# Designing a minibinder against a Bacteroidota toxin

Target, a toxin from Bacteroidota: MAKYRLSNTAKEDLIRIHHYGVQKFGLQQADEYFETFFEYFEVIARRPYSFEAVDFIKKGYRRFVCGSDSIYYKVNEQTVDIMAIVGQQDLKNKL

Starting binder: MAKRITRAEALRRAKAIVDAYKKKAGGELSPRTEKFMLDYLADPDQGSPEEVLERIESLEEMAEELAQ

Modelled complex:
Amino acid sequence: MAKYRLSNTAKEDLIRIHHYGVQKFGLQQADEYFETFFEYFEVIARRPYSFEAVDFIKKGYRRFVCGSDSIYYKVNEQTVDIMAIVGQQDLKNKL
Amino acid sequence: MAKRITRAEALRRAKAIVDAYKKKAGGELSPRTEKFMLDYLADPDQGSPEEVLERIESLEEMAEELAQ
Repeated sequence: MAKYRLSNTAKEDLIRIHHYGVQKFGLQQADEYFETFFEYFEVIARRPYSFEAVDFIKKGYRRFVCGSDSIYYKVNEQTVDIMAIVGQQDLKNKL
Repeated sequence: MAKRITRAEALRRAKAIVDAYKKKAGGELSPRTEKFMLDYLADPDQGSPEEVLERIESLEEMAEELAQ
């Protein structure tokens, strides 16, 4: 069974994304977007090497692009660690 | 000497914060969103005691920002 773990940073990122979504688009849309991330995490866990390696950003990391956000993760032997979720504008400043 | 927040205390504060967030956001959260926030806030064993308190304080600030 494929497994993933969320880092504390990634959990904070999810909550921040929800908060922004509530302010910008309203509660219903923020919830819907928030929930789709969990589908993406399952996809990543099932196919951990299918998405772009981004060693040029940070050694050992891979990236799954979803909308205007990117999910950054590392692959361990039997799990995926979701390390951060970064918005398109934030990429220049966070990594 | 940082003291560990108890699981019961973390849960009480988490429920209060999530309730404030829902009120200021204007409605109910989906069950998954609500559970995620409660689990994130109420797990005193994830991280140092300082990190647990920081998570609680951060969400309190976010809730205060919503209905400005």

Every structure and binding outcome here was predicted by computation, and none was measured.

## Round 1: E28Y + L29M + F36Y

E28Y + L29M + F36Y appeared severely detrimental to predicted binding. No reliable pose emerged, and the starting design remained the current lead. Binder loop residues Glu28 and Leu29 had only grazed the target, whereas Phe36, on helix 2, had nestled among the target's Leu6, Lys11, Leu14, Ile15, Phe34 and Phe38. An added hydroxyl might fit poorly in that greasy pocket, though the loop replacements could also have contributed.

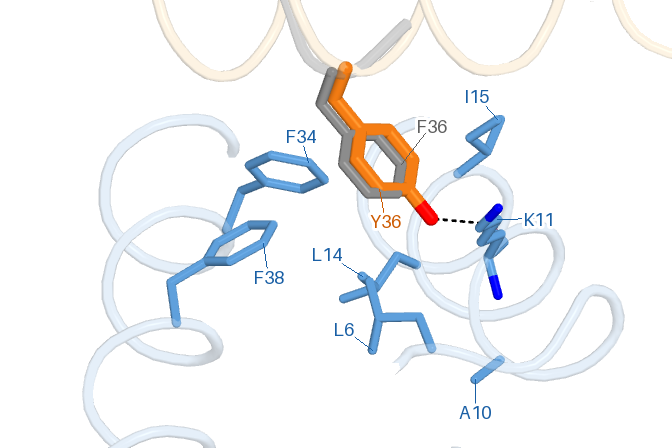
F36Y beside target Leu6, Leu14, Ile15, Phe34 and Phe38, with the old side chain gray, the new one orange and target residues blue. These views use one predicted model apiece and draw its polar contacts as dashes; some don't hold up in repeat predictions, and the text doesn't count them.

## Round 2: R32L + L66P

With R32L + L66P, binding was expected to increase, and this variant became the current lead. On helix 2, Leu32 lay against target Glu35 and Phe38 as arginine had, plausibly giving the aromatic ring a better nonpolar partner. On helix 3, Pro66 gave up leucine's contacts with target His19, Val22 and Gln23.

The pose also shifted. Binder Arg55 gained a salt bridge to target Glu12 and binder Met37 reached target Ile15, while binder Met62 left target Ile15 and Arg16. Neither replacement could be credited alone.

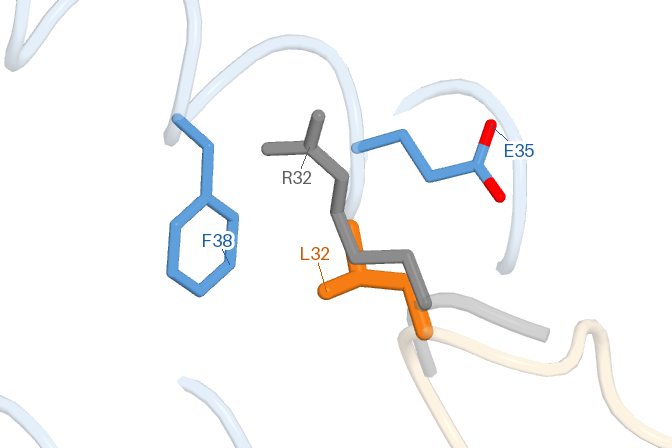
R32L beside target Glu35 and Phe38.

## Round 3: P66Q

Swapping in P66Q left the design predicted to bind much like the current lead, so it was not kept. Glutamine rested against target Gln89, where proline had made no lasting contact. That extra touch near the binder's C-terminus apparently counted for little.

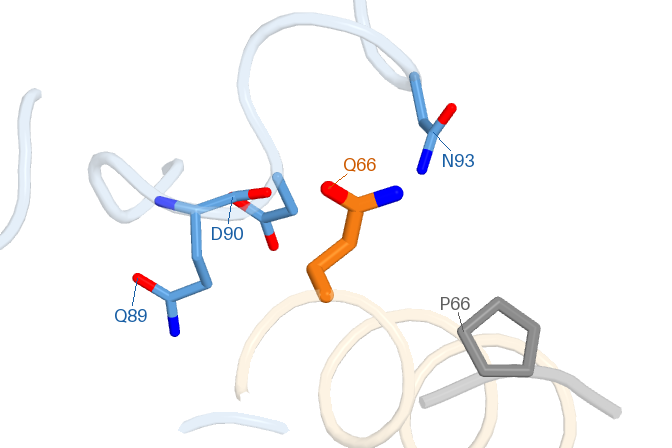
P66Q near target Gln89, Asp90 and Asn93, with the old binder laid onto the new pose.

## Round 4: R55K + A63K

R55K + A63K appeared detrimental to predicted binding and was dropped. On helix 3, Lys55 preserved the packing and salt bridge with target Glu12, while Lys63 lost alanine's faint contact with target Gln89 and Asp90. These small differences did not clearly explain the decline.

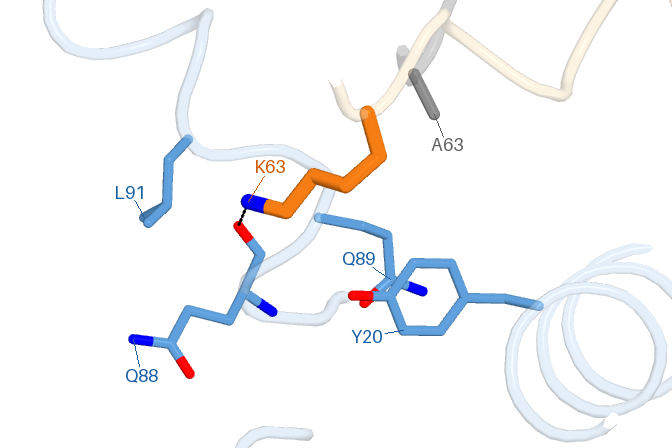
A63K near target Tyr20, Gln88, Gln89 and Leu91, with the old binder laid onto the new pose.

## Round 5: F36H + R55W + E64H

Once F36H + R55W + E64H was considered, binding was expected to fall far below the current lead. In a shifted pose, binder His36 sat outside the pocket phenylalanine had filled, touching target Phe38 and hydrogen bonding to target Glu35. Binder Trp55 traded the salt bridge for packing on target Asn8 and Lys11, and binder His64 made no stable contact. Emptying the hydrophobic pocket was a likely cost, though not an isolated one.

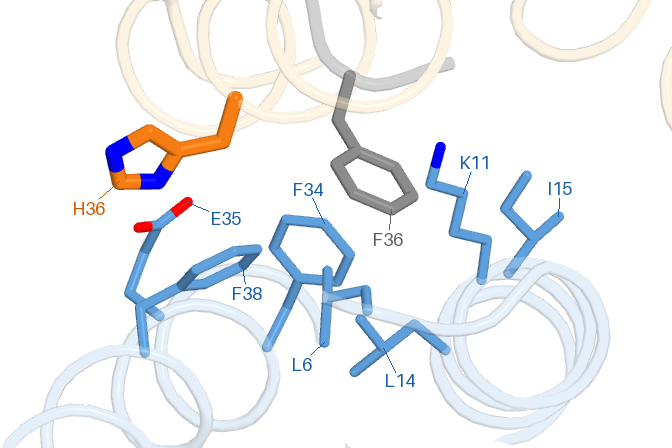
F36H with target Leu6, Leu14, Ile15, Phe34, Glu35 and Phe38.

## Round 6: A25R + L29R + L32K

Swapping in A25R + L29R + L32K gave a much weaker predicted binder with no dependable pose. Ala25 on helix 1 and Leu29 in the loop had both brushed target Leu27, and binder Leu32 had covered target Phe38. Long, charged side chains may have suited these nonpolar spots poorly. Since the starting design had docked with arginine at 32, positive charge there was unlikely to be the whole explanation.

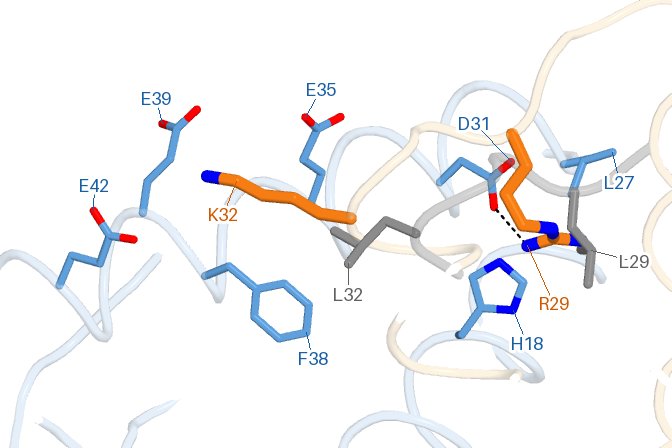
L32K and L29R near target His18, Leu27, Asp31, Glu35 and Phe38.

## Round 7: Y40R

Y40R appeared highly detrimental to predicted binding, leaving no trustworthy pose. Tyr40, on helix 2, had lain across target Asn8, Lys11, Glu12 and Ile15 and hydrogen bonded to Glu12. Arginine could in principle pair with that glutamate, but its charge was probably unwelcome beside the target's Lys11 and nonpolar Ile15.

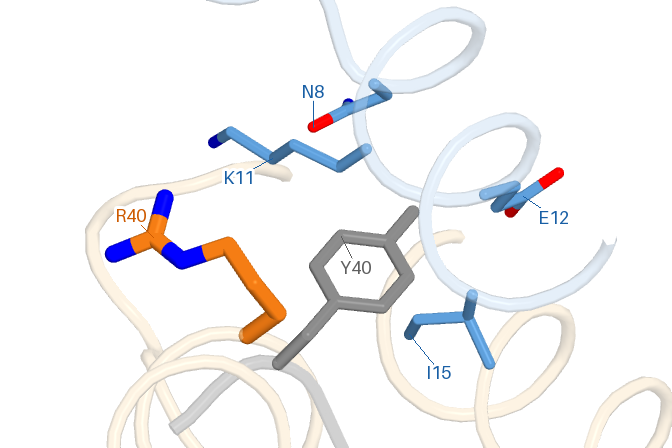
Y40R beside target Asn8, Lys11, Glu12 and Ile15.

## Round 8: E60N

For E60N, binding was expected to decrease relative to the current lead. Glu60, on helix 3, had packed against target Arg16 and His19 and hydrogen bonded to the histidine. Asparagine stayed on Arg16 and bonded to its backbone, but lost His19. Glutamate's longer reach, and perhaps its negative charge beside the arginine, seemed the better match.

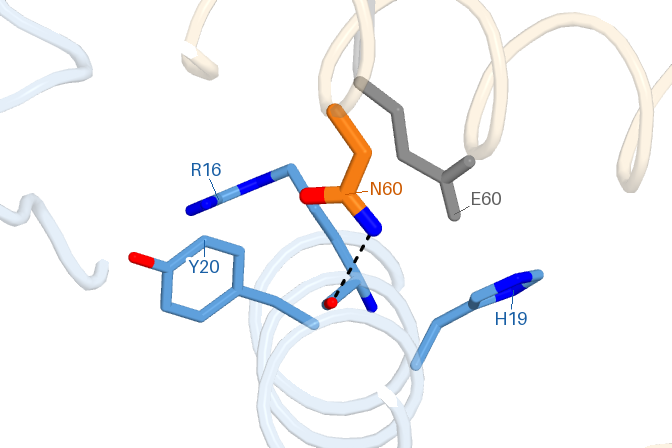
E60N beside target Arg16, His19 and Tyr20.

## Round 9: T33V + Y40W + E60D

Swapping in T33V + Y40W + E60D produced a weaker predicted binder, which was discarded. On helix 2, Val33 still touched target His18 and Phe34 but lacked threonine's hydroxyl for bonding to target Asp31. Binder Trp40 kept most of tyrosine's packing without its hydrogen bond to target Glu12. Binder Asp60 retained the negative charge yet held no contact, again suggesting that length mattered. Any of these losses could have contributed.

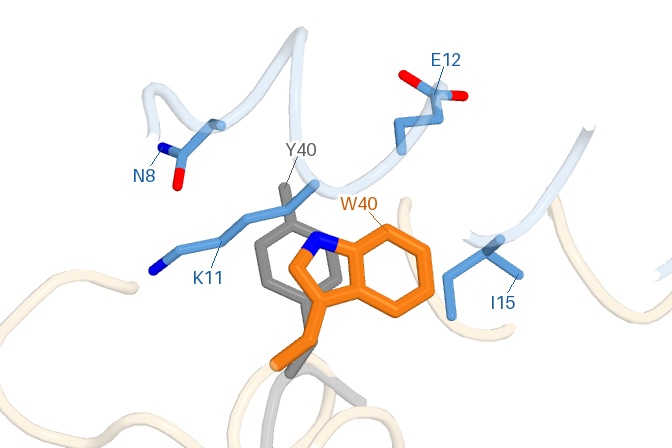
Y40W beside target Asn8, Lys11, Glu12 and Ile15.

## Round 10: Y40H + A63G + E64D

Y40H + A63G + E64D appeared inconsequential for predicted binding, and the current lead stood. Binder His40 no longer reached target Asn8, but kept the packing on Lys11, Glu12 and Ile15 and the hydrogen bond to Glu12. A smaller polar ring thus seemed an adequate stand-in. Binder positions 63 and 64 lost only glancing contacts around target Gln89.

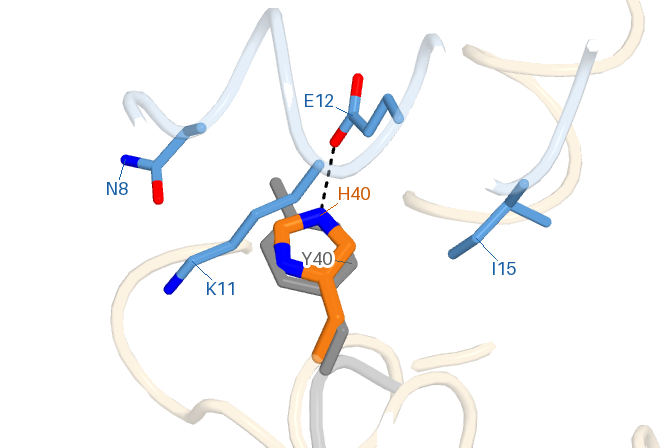
Y40H beside target Asn8, Lys11, Glu12 and Ile15.

## Round 11: L59F + A63V

With L59F + A63V, binding was expected to stay level with the current lead, so neither was adopted. On helix 3, Phe59 settled on target Ile15, where leucine had only skimmed target Glu12 and Arg16, and Val63 made no lasting contact. Binder Gln46 gained a hydrogen bond to target Lys11, but binder Met37 left target Ile15 and binder Arg55 lost its salt bridge. Gains and losses may have cancelled.

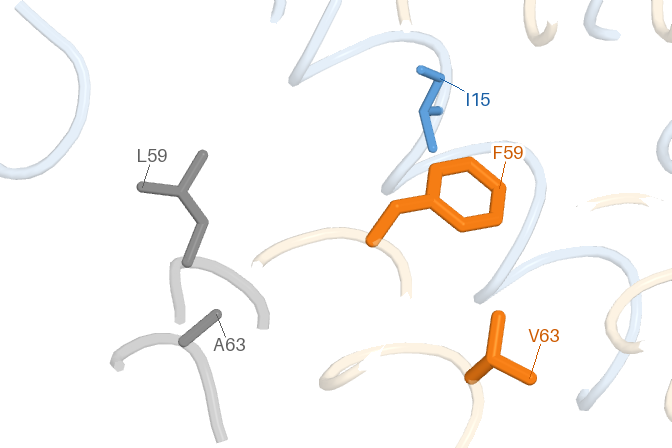
L59F and A63V with target Ile15, the old binder laid onto the new pose.

## Round 12: L32V + F36Q

Swapping in L32V + F36Q yielded a far weaker predicted binder without a credible pose. Both original binder residues had packed against target Phe38. Valine offered less reach, and glutamine put a polar amide in place of the pocket-filling ring. Together they probably undermined the hydrophobic center of the interface.

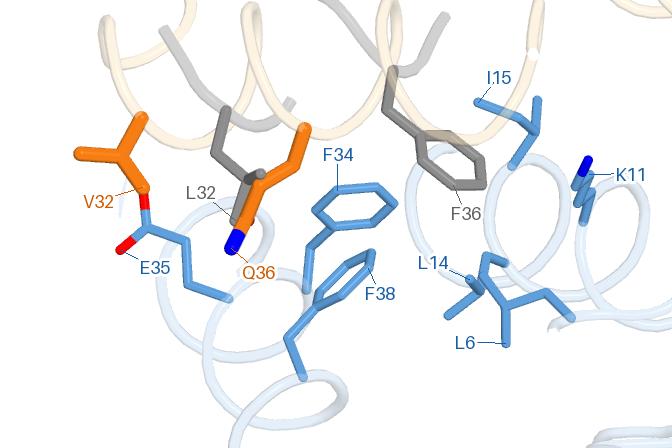
F36Q and L32V near target Leu6, Leu14, Ile15, Phe34, Glu35 and Phe38.

## Round 13: E28W + F36Q + Y40L

E28W + F36Q + Y40L appeared strongly detrimental to predicted binding, and no convincing pose formed. Binder Glu28 had been peripheral, while the other replacements removed both aromatic rings that helix 2 had laid against target Lys11 and Ile15. Losing binder Phe36 was the feature shared with rounds 1, 5 and 12, making it the likeliest cause.

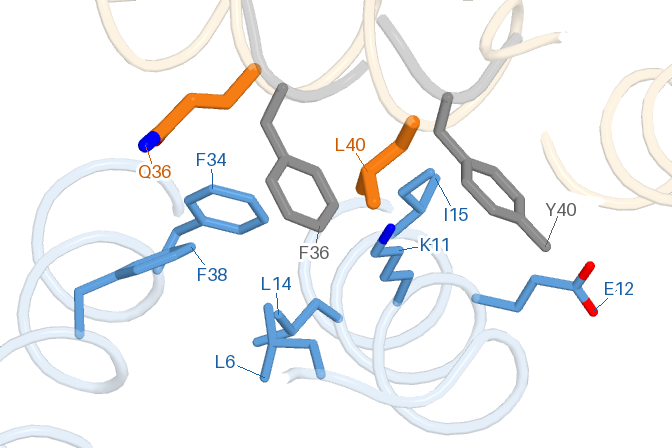
Y40L and F36Q near target Lys11, Glu12, Ile15, Phe34 and Phe38, with the variant laid onto the earlier design's pose.

## Round 14: E54R + P66Q + A67R

Once E54R + P66Q + A67R was considered, binding was expected to increase, making this the current lead. At the end of helix 3, Arg67 packed against target Tyr20 and Gln89, which alanine had not engaged. Binder Gln66 lightly touched target Gln89, Asp90 and Asn93, and binder position 54 remained out of contact.

P66Q alone had made little difference in round 3, which pointed toward the arginines. The new packing at 67 was a plausible reason, but a charge effect from 54 could not be excluded.

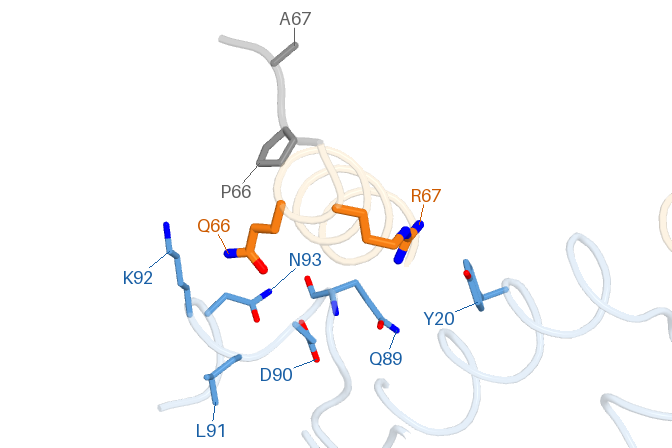
P66Q and A67R near target Tyr20, Gln89, Asp90 and Asn93, with the old binder laid onto the new pose.

## Round 15: L29E + E60I

Swapping in L29E + E60I left a much weaker predicted binder with no reliable pose. Binder Leu29 had sat loosely by target His18, Leu27 and Asp31, where a glutamate might be repelled by the aspartate. Binder Glu60 had rested on target Arg16, to which isoleucine could offer neither charge nor hydrogen bonds. Either change could have been responsible.

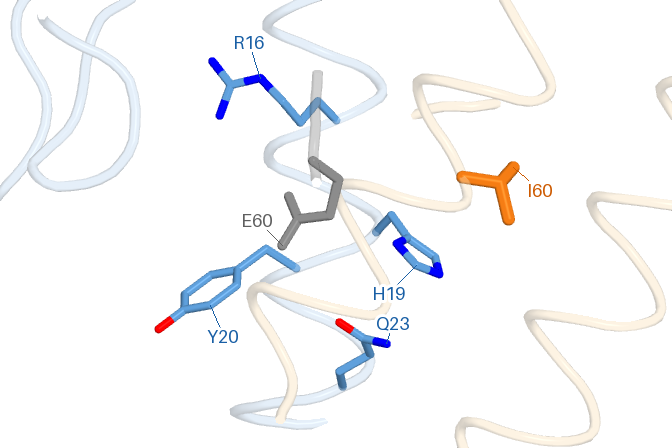
E60I near target Arg16, His19, Tyr20 and Gln23, with the variant laid onto the earlier design's pose.

## Round 16: Y21L + L29Y

Y21L + L29Y appeared to make little difference to predicted binding and was not carried forward. On helix 1, Tyr21 had packed on and hydrogen bonded with target His18 and His19, whereas leucine merely grazed His19. Meanwhile, binder Tyr29 packed against target His18 and Leu27 more fully than leucine had. The new ring may have compensated for the lost one.

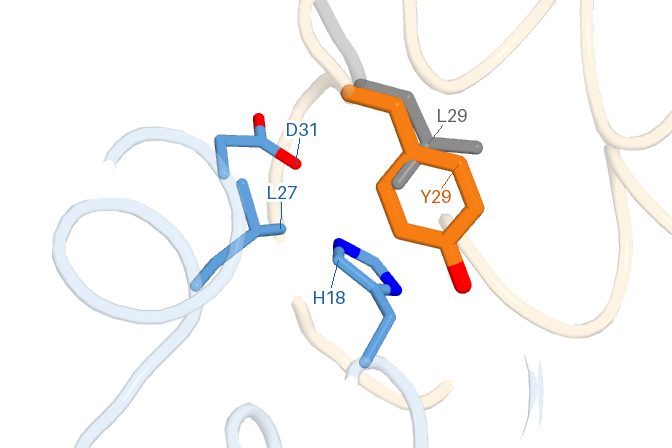
L29Y beside target His18, Leu27 and Asp31.

## Round 17: E28R + Y40L

For E28R + Y40L, binding was expected to match the current lead, which stayed in place. Binder Arg28 skimmed target Leu27 and Asp31 just as glutamate had. Binder Leu40 held on to target Lys11 and Glu12 but lost Asn8, Ile15 and the hydrogen bond. New packing of binder Gln46 on target Asn8 and binder Leu59 on target Glu12 may have offset this. Position 40 apparently did not require a ring, which further implicated F36Q in round 13.

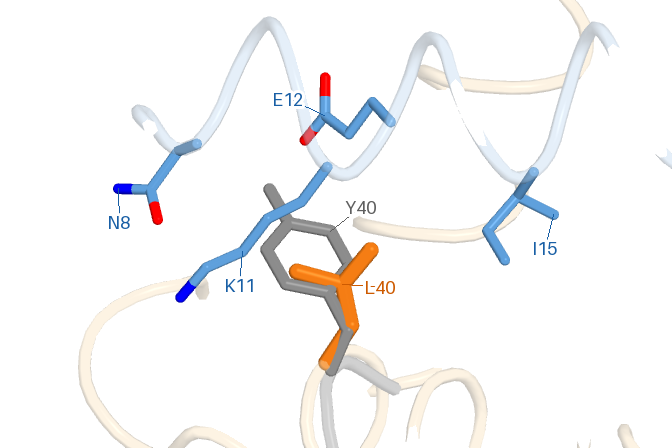
Y40L beside target Asn8, Lys11, Glu12 and Ile15.

## Round 18: S58R

Swapping in S58R gave a stronger predicted binder, which became the current lead. Neither serine nor arginine at this helix 3 position held a contact with the target. Elsewhere, binder Tyr21 lost its hydrogen bond to the backbone of target His19, and binder Tyr40 left target Asn8. The contacts did not explain the gain, which might have reflected helix stability or longer-range electrostatics.

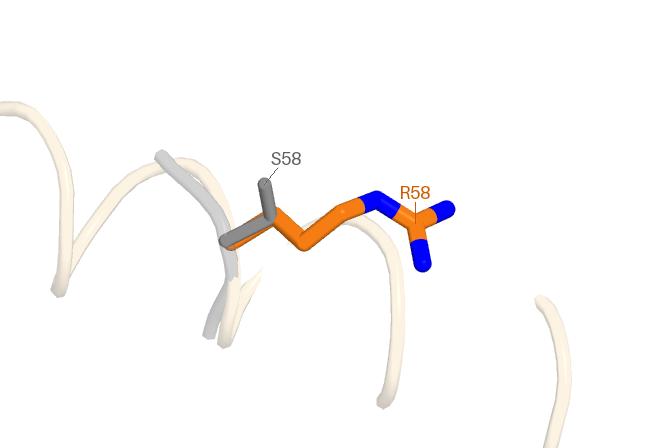
S58R, with no target residue close enough to be drawn.

## The final design and what the target wants

The best design overall came from round 18: MAKRITRAEALRRAKAIVDAYKKKAGGELSPLTEKFMLDYLADPDQGSPEEVLRRIERLEEMAEEQRQ

It carried R32L, E54R, S58R, L66Q (by way of proline) and A67R. It was predicted to bind far better than the starting design, with a confidently modelled interface.

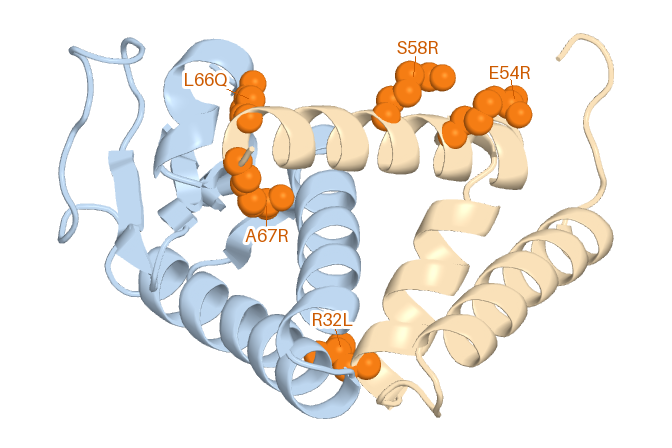
The whole final complex, with the target pale blue, the binder pale orange and side chains that differ from the start as orange spheres.

Above all, the predictions favored phenylalanine at binder position 36, filling the pocket lined by target Leu6, Leu14, Ile15, Phe34 and Phe38. Every variant with a more polar residue there fared far worse, although none changed that position alone. Binder Leu32 on target Phe38, and binder Met37 and Ile56 on target Ile15, extended this nonpolar center.

Around it, the predictions favored glutamate at binder position 60, long enough to reach target Arg16 and His19, and an uncharged residue at 40, where tyrosine, histidine and leucine all appeared workable. The target's His18 was covered by binder Tyr21, though a variant with tyrosine at 29 instead did about as well. Binder Thr33 bonded to target Asp31 and binder Arg55 paired with target Glu12, but neither was tested alone.

Arginines at binder positions 54, 58 and 67 accompanied predicted gains, although only 58 was isolated and Arg67 ended up close to the like charge of target Arg16. The things to avoid, by these predictions, were polar groups at 36, arginine at 40, a shorter or nonpolar side chain at 60 and, less certainly, a charged residue at 29.